# Editing a nanobody against a cyanobacterial DUF4160 protein

A helix that mixes leucine and alanine with glutamine and glutamate poses a chemical problem: a binder must cover nonpolar patches without depriving nearby polar groups of hydrogen bonds. Such a surface, flanked by loops, is the site here on a DUF4160 domain-containing protein from Cyanophyceae. All structures and outcomes below are computed predictions, with no binding measured.

Target sequence: MVTVFKQDGLSFRVFPNDHLPSHVHVFKAGGEARIEIAGKDGKAHAITNNGLNRKDLAKAVALVQENQALLLQKWSEYHGEIH

Starting nanobody: QVQLQESGGGLVQAGGSLRLSCAASGSTVRFLVNGWYRQAPGKLRELVAAISSSGTTYYADSVKGRFTISRDNAKNTVYLQMNSLKAEDTAVYYCNAIELVRGRFVFYWGQGTQVTVSS

Folding the sequences together gives this model.
Amino acid sequence: MVTVFKQDGLSFRVFPNDHLPSHVHVFKAGGEARIEIAGKDGKAHAITNNGLNRKDLAKAVALVQENQALLLQKWSEYHGEIH
Amino acid sequence: QVQLQESGGGLVQAGGSLRLSCAASGSTVRFLVNGWYRQAPGKLRELVAAISSSGTTYYADSVKGRFTISRDNAKNTVYLQMNSLKAEDTAVYYCNAIELVRGRFVFYWGQGTQVTVSS
Repeated sequence: MVTVFKQDGLSFRVFPNDHLPSHVHVFKAGGEARIEIAGKDGKAHAITNNGLNRKDLAKAVALVQENQALLLQKWSEYHGEIH
Repeated sequence: QVQLQESGGGLVQAGGSLRLSCAASGSTVRFLVNGWYRQAPGKLRELVAAISSSGTTYYADSVKGRFTISRDNAKNTVYLQMNSLKAEDTAVYYCNAIELVRGRFVFYWGQGTQVTVSS
């Protein structure tokens, strides 16, 4: 996996063996959320949350939305035929 | 079917500007994300800039403040405006596009355009 970026104590990671929908794993202090990078409406959505509080989850979703272009490109580098 | 065609590369002096274009043909569907990568001789290909269908953007730290990605949806064309060019910007620039088709990502790449920055 690769950490794409970190912000406000949140670590945004992409894993090579994940499958659709495209998502990022967000980690903070032992908690983990999975966030769909771009749903049918083009917006980020939480898929699962295991241990992030409401404030951190909301920030994680907002940061995924703000960084959607980067996260999709990094996700595609693992899951696409770029080579 | 879908083809990406890059243009606008060339030789430019340091401090100068170039505008790269990436025109898509063969599809009327908007892409989920468009990007520009670059690869210099002996180096790994790197993501330079990207723009999502919602208009969010990304820039590599090495180009922030100097490069601007934009998209004209009516022309199905993506641009990379490159200002204040430096010798280290010399590379082959590739555009790409990502489309979501029936639940699967489909990836398209241009053939690349050379940018050479002389001092």

Numbering runs sequentially along each chain rather than following an antibody scheme. Initially, the nanobody's CDR1, CDR2 and framework meet the target's helical stretch around Gln68 to Glu77, while CDR3 also reaches target Leu20, Ser22 and Gly80. Edited residues always belong to the nanobody, and each variant is compared with the parent sequence, the best design so far.

## Ser54 to Asn, Gly103 to Asp, Phe107 to Met

The predicted effect of these edits on binding is a large improvement. In CDR2, the longer Asn54 keeps serine's hydrogen bond to target Gln68 and also reaches the backbone of target Gly42. In CDR3, Asp103 only grazes target Leu20, as glycine did.

Met107 stays against target Ser76, gives up target Gly80 and forms backbone hydrogen bonds with target Glu81 and His83. Nanobody Phe105 also gains a backbone bond to that glutamate. Flexible methionine may let the main chains approach, although no edit is isolated. All three enter the parent sequence.

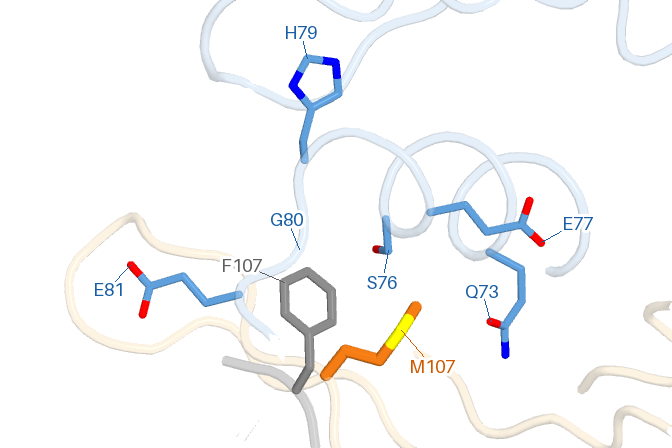
Phe107 to Met near target Ser76, Gly80 and Glu81, with the old side chain gray, the new one orange and target residues blue. In every panel, a dashed line is a polar contact in that particular model; the text follows the consensus of the predictions, so the two can differ.

## Ile98 to Val, Val106 to Leu, Met107 to Phe

Relative to the parent sequence, these CDR3 edits make the predicted interaction much weaker. The shorter Val98 retains target Ser76 but loses Gln73. Leu106 adds contact with target Glu81, while nanobody Arg104 stops nestling against it. Phe107 keeps the backbone bonds and adds target Ile82, so the contacts only partly explain the decline.

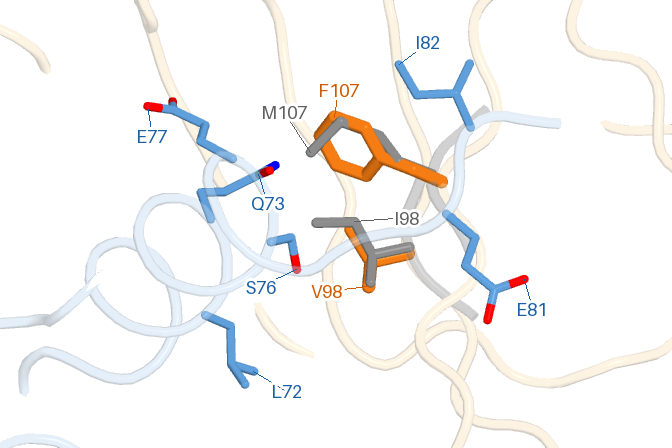
Met107 to Phe and Ile98 to Val near target Gln73, Ser76 and Ile82.

## Ala50 to His, Asp103 to Met

Predicted binding deteriorates sharply after these edits, and no reliable placement emerges for the nanobody. In the parent sequence, Ala50 of CDR2 rests against target Ala69. An imidazole ring may not fit between such close surfaces, though Met103 could also contribute.

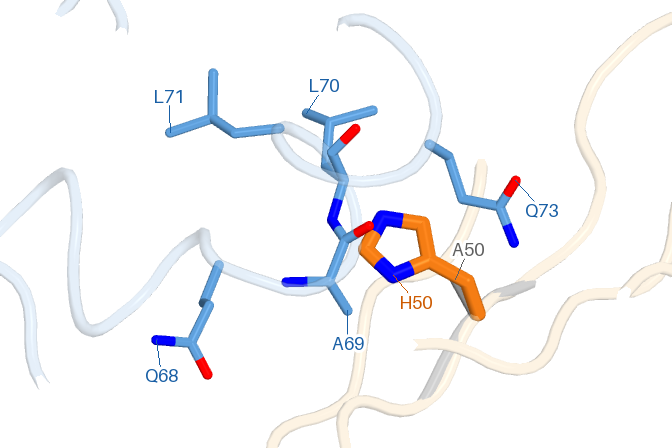
Ala50 to His, overlaid on the parent's pose, near target Ala69 and Leu70.

## Thr56 to Asn, Met107 to Phe

The predicted effect on binding is a large reduction. In CDR2, Asn56 turns threonine's glancing contacts into hydrogen bonds with the backbone of target Glu66, Gln68 and Ala69. Phe107, however, lacks methionine's backbone bonds to target Glu81 and His83, and nanobody Asn54, Ile98 and Arg104 also lose contacts. Losses around CDR3 may outweigh the new bonds.

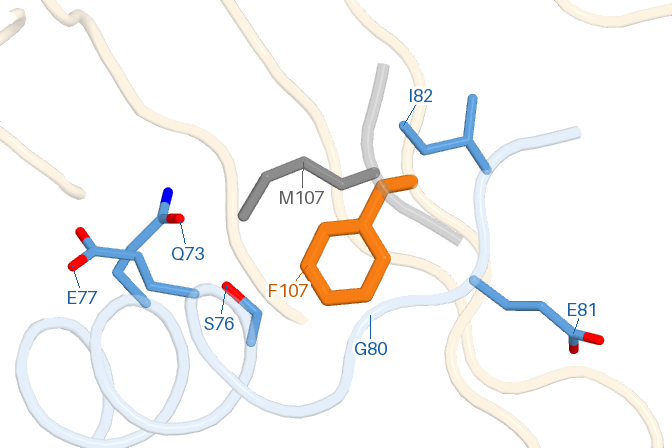
Met107 to Phe near target Ser76, Gly80 and Glu81.

## Val33 to Leu, Ser52 to Tyr, Met107 to Tyr

This variant is predicted to interact far more weakly than the parent sequence, and its pose is uncertain. Each edit enlarges a contacting residue: Val33 in CDR1 sits among target Ala69, Leu72 and Gln73, Ser52 in CDR2 against Ala69, and Met107 against Ser76. Crowding is plausible at any of them.

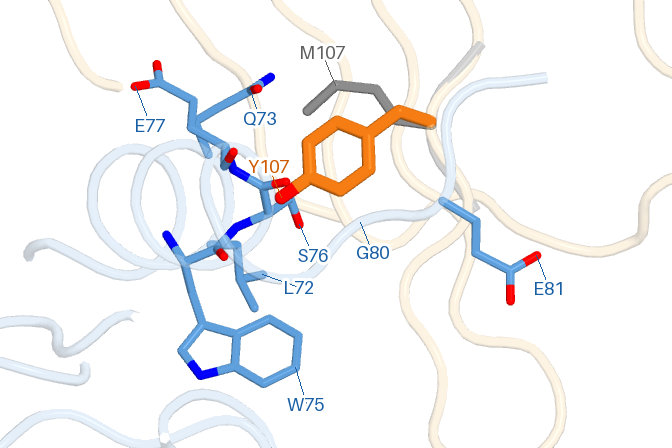
Met107 to Tyr, overlaid on the parent's pose, near target Ser76 and Glu81.

## Gly35 to Lys, Ala50 to Asp, Asn96 to Tyr

Modelled binding falls steeply, leaving no dependable complex. In the parent sequence, Gly35 of CDR1 skims target Gln73, and Asn96 of CDR3 hydrogen-bonds to it. Lysine and tyrosine may crowd this glutamine, while Asp50 would put a charge against the nonpolar target Ala69.

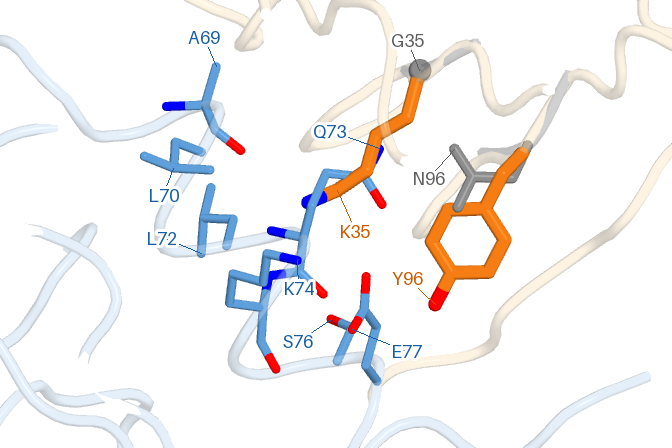
Asn96 to Tyr and Gly35 to Lys, overlaid on the parent's pose, around target Gln73.

## Tyr58 to Phe, Phe105 to Tyr

The predicted effect on binding is neutral. Phe58 in CDR2 covers target Leu70 as tyrosine did, suggesting that the ring matters more than the hydroxyl. Tyr105 stays against target Leu20, Ser22 and Trp75, gaining a hydrogen bond to Ser22 but losing contact with Leu72. The parent sequence is retained.

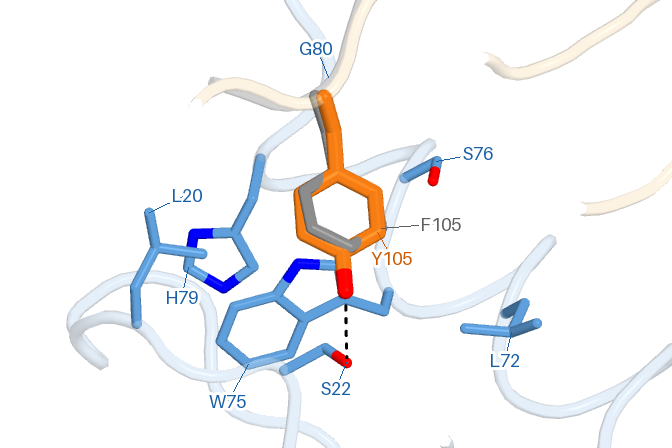
Phe105 to Tyr near target Leu20, Ser22, Leu72 and Trp75.

## Gly35 to Thr, Ser52 to Lys, Phe105 to Leu

Relative to the parent sequence, these edits make the predicted interaction much weaker, with no trustworthy pose. Thr35 and Lys52 add bulk where small residues faced target Gln73 and Ala69. Leu105 removes the aromatic face that spanned target Leu20 and Trp75. These possible costs cannot be separated.

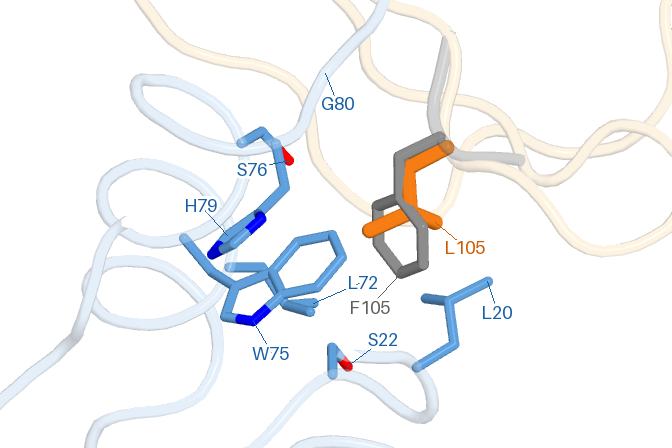
Phe105 to Leu, overlaid on the parent's pose, near target Leu20 and Trp75.

## Val33 to His, Thr56 to Leu

Predicted binding deteriorates after this pair of edits. His33 retains target Leu72 but loses Ala69 and Gln73, and the framework's Tyr37 no longer lies snugly against that glutamine. Leu56 merely brushes the helix. A flat, polar ring probably fills this spot less well than compact valine.

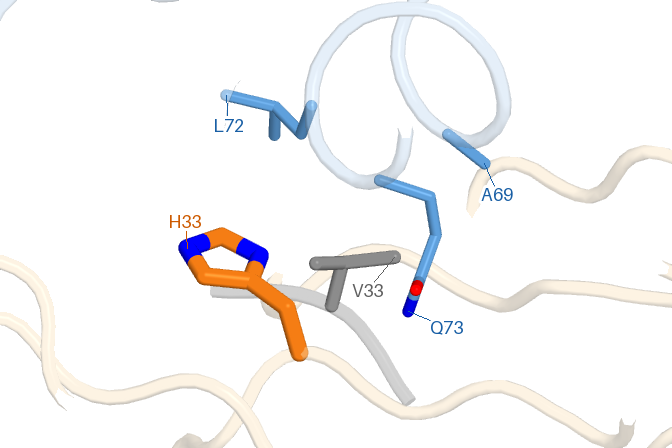
Val33 to His near target Ala69, Leu72 and Gln73.

## Asn34 to Phe, Tyr58 to Phe, Arg104 to Ser

The computed effect on binding is a large reduction. Short, neutral Ser104 cannot maintain arginine's salt bridge to target Glu81. Phe34 in CDR1 hardly meets target Gln73, like asparagine before it, and Phe58 still covers target Leu70. Nanobody Asn54 and Phe105 also lose contacts. The missing charge pair is a plausible cause, as is disturbance of CDR1.

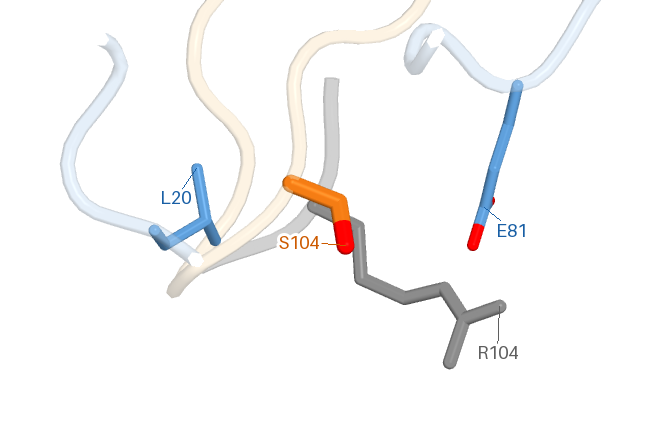
Arg104 to Ser near target Leu20 and Glu81.

## Thr56 to Asn, Val106 to Ile

These edits make the predicted interaction stronger than that of the parent sequence. Asn56 again bonds to the backbone of target Glu66, Gln68 and Ala69, a role suited to an amide that both donates and accepts hydrogen bonds. Ile106 extends valine's contact with target His83 to Glu81, although nanobody Arg104 sits less snugly there.

Both edits enter the parent sequence. The contrast with the earlier Asn56 variant points to Phe107 as the likely liability in that pairing.

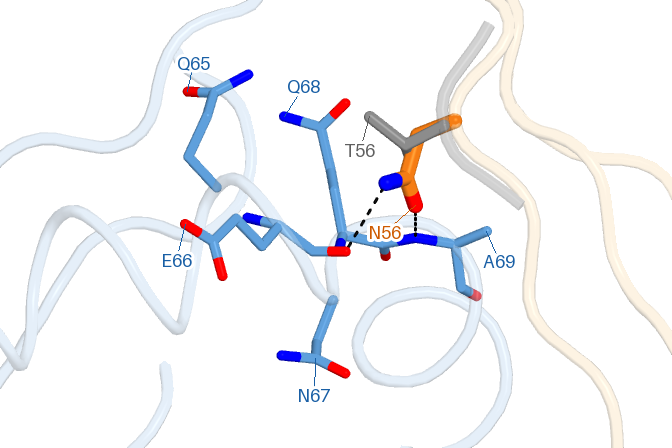
Thr56 to Asn near target Glu66, Gln68 and Ala69.

## Leu32 to Phe, Asp103 to Gly

Modelled binding declines after these edits. Phe32 in CDR1 reaches beyond target Leu72 to Ala38, Gly42 and Gln68, but nanobody Ser52 leaves target Ala69, and Asn56 loses its bonds to target Gln68 and Ala69. Gly103 gives up aspartate's contact with target Leu20. The larger ring may gain its contacts by displacing CDR2.

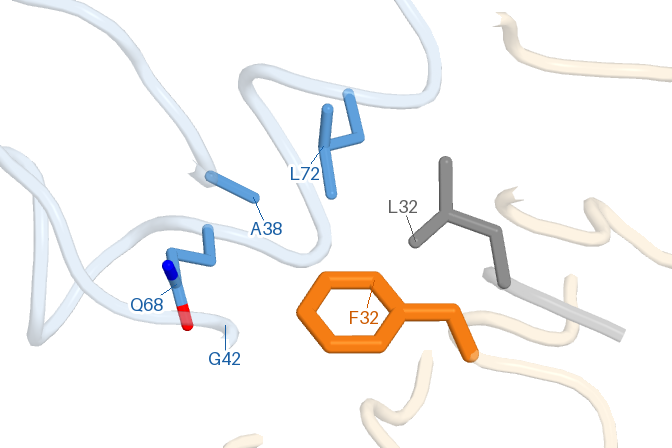
Leu32 to Phe near target Ala38, Gly42, Gln68 and Leu72.

## Ser52 to Gln, Arg104 to Thr, Tyr108 to Arg

The predicted effect on binding is a large reduction. Gln52 bonds to the backbone of target Gln65, Gln68 and Ala69, but nanobody Asn56 loses its bonds to the latter two, suggesting competition for the same partners. In CDR3, Thr104 forfeits the salt bridge to target Glu81, and Arg108 loses tyrosine's contact with target His83.

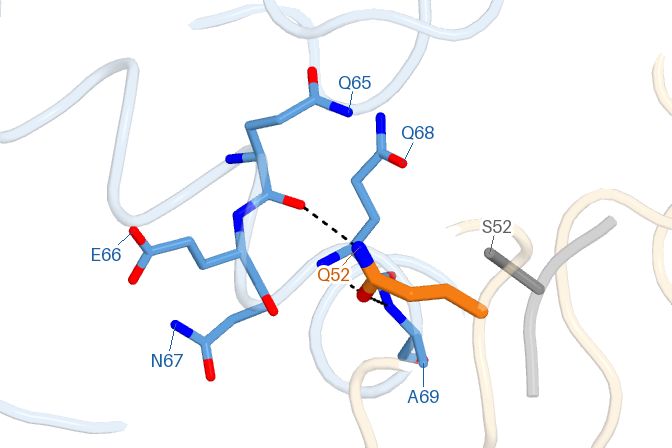
Ser52 to Gln near target Gln65, Gln68 and Ala69.

## Asn54 to Ser, Met107 to Phe

Relative to the parent sequence, these reversions make the predicted interaction much weaker. Ser54 keeps target Gln68 but no longer reaches Gly42. Phe107 retains the backbone bond to target Glu81 but loses that to His83, and nanobody Ile98, Phe105 and Ile106 all shed contacts. This supports Asn54 and Met107 jointly, without dividing the credit.

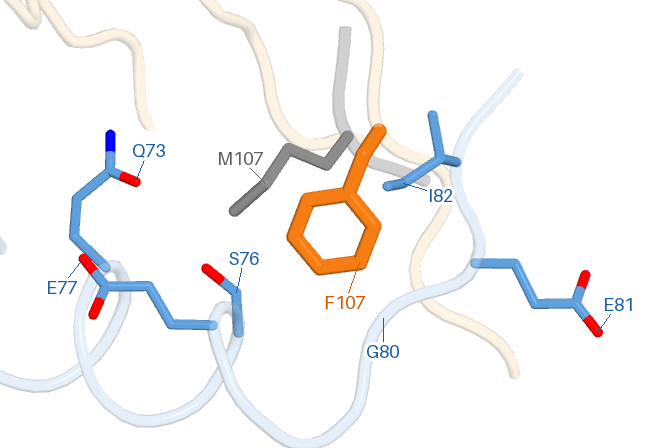
Met107 to Phe near target Ser76, Gly80 and Glu81.

## Asn34 to Arg, Ile98 to Pro

Predicted binding deteriorates markedly. Pro98 keeps target Ser76 but loses Gln73, as valine did, and proline may also constrain the base of CDR3. Arg34 remains at the fringe of that glutamine. Nanobody Ala50, Ser52 and Phe105 gain contacts, though Phe105 leaves target Ser22, so the size of the decline is not fully explained.

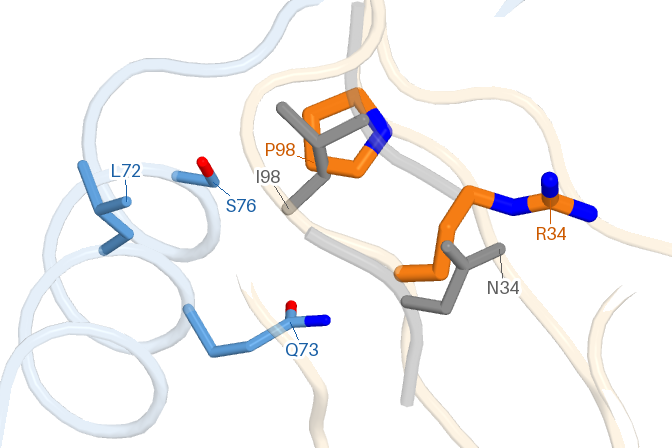
Ile98 to Pro and Asn34 to Arg near target Gln73 and Ser76.

## Gly35 to Phe, Tyr58 to Phe, Tyr108 to His

The predicted effect on binding is a large reduction, and the docking is unresolved. Phe58 appeared tolerable earlier, so suspicion falls on Phe35, which adds a ring where glycine faced target Gln73, or on His108, which offers a smaller ring to target His83.

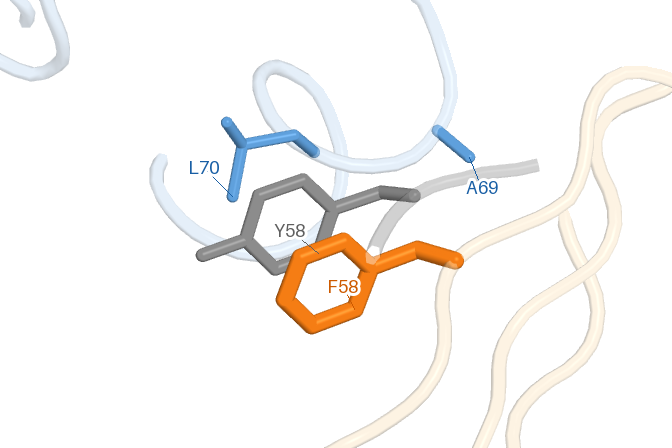
Tyr58 to Phe near target Ala69 and Leu70.

## Ser52 to Glu, Tyr108 to Pro

This variant is predicted to interact far more weakly than the parent sequence and finds no convincing orientation. Glu52 would bring bulk and negative charge beside target Ala69 and nearby backbone carbonyls. Pro108 removes the ring that met target His83 and may bend the adjoining main chain. Either could be responsible.

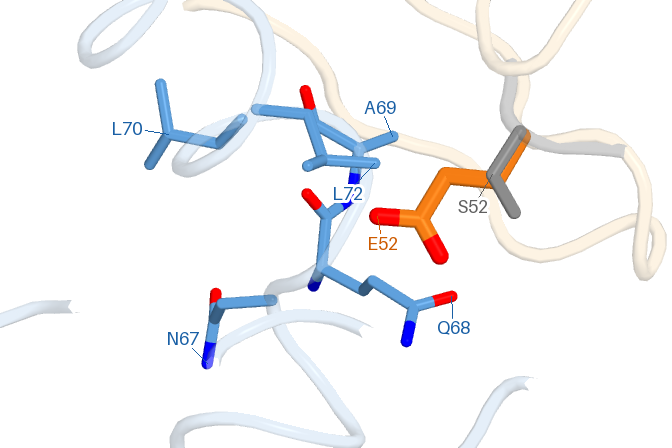
Ser52 to Glu, overlaid on the parent's pose, near target Gln68 and Ala69.

## What this target wants from a binder

The best design carries Ser54 to Asn, Thr56 to Asn, Gly103 to Asp, Val106 to Ile and Phe107 to Met. It is predicted to bind far better than the starting nanobody, with a confidently modelled interface.

Final nanobody: QVQLQESGGGLVQAGGSLRLSCAASGSTVRFLVNGWYRQAPGKLRELVAAISSNGNTYYADSVKGRFTISRDNAKNTVYLQMNSLKAEDTAVYYCNAIELVRDRFIMYWGQGTQVTVSS

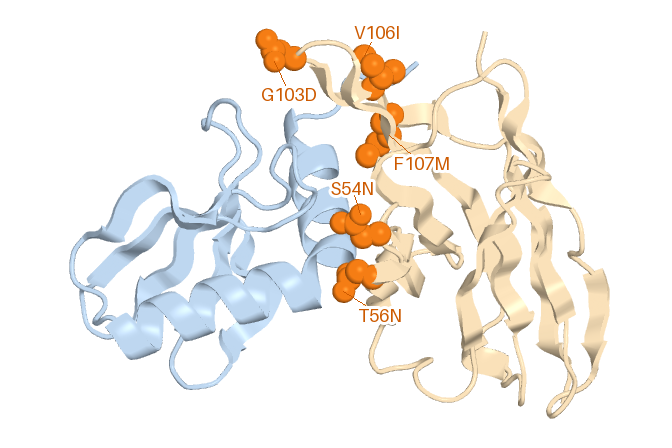
The whole final complex, with the target pale blue, the nanobody pale orange and side chains that differ from the start as orange spheres.

Along the helix, the predictions favor compact nanobody residues: Leu32 and Val33 at target Leu72, Ala50 and Ser52 at target Ala69, and Gly35 and Ile98 beside target Gln73. Nanobody Tyr37 and Asn96 hydrogen-bond to that glutamine. Asparagines at 54 and 56 reach the target's backbone, and either Tyr or Phe at 58 covers target Leu70.

In CDR3, they favor an aromatic residue at 105 against target Leu20 and Trp75, Arg104 opposite target Glu81, and Ile106, Met107 and Tyr108 along the target's tail, where the main chains pair.

They disfavor enlarging nanobody positions 33, 35, 50 or 52, replacing Asn34 or Ile98, removing the charge at 104, and putting a ring at 107. These preferences are inferred from combined edits, but a theme recurs: new contacts seem to help only when the existing hydrogen bonds and close fit largely survive.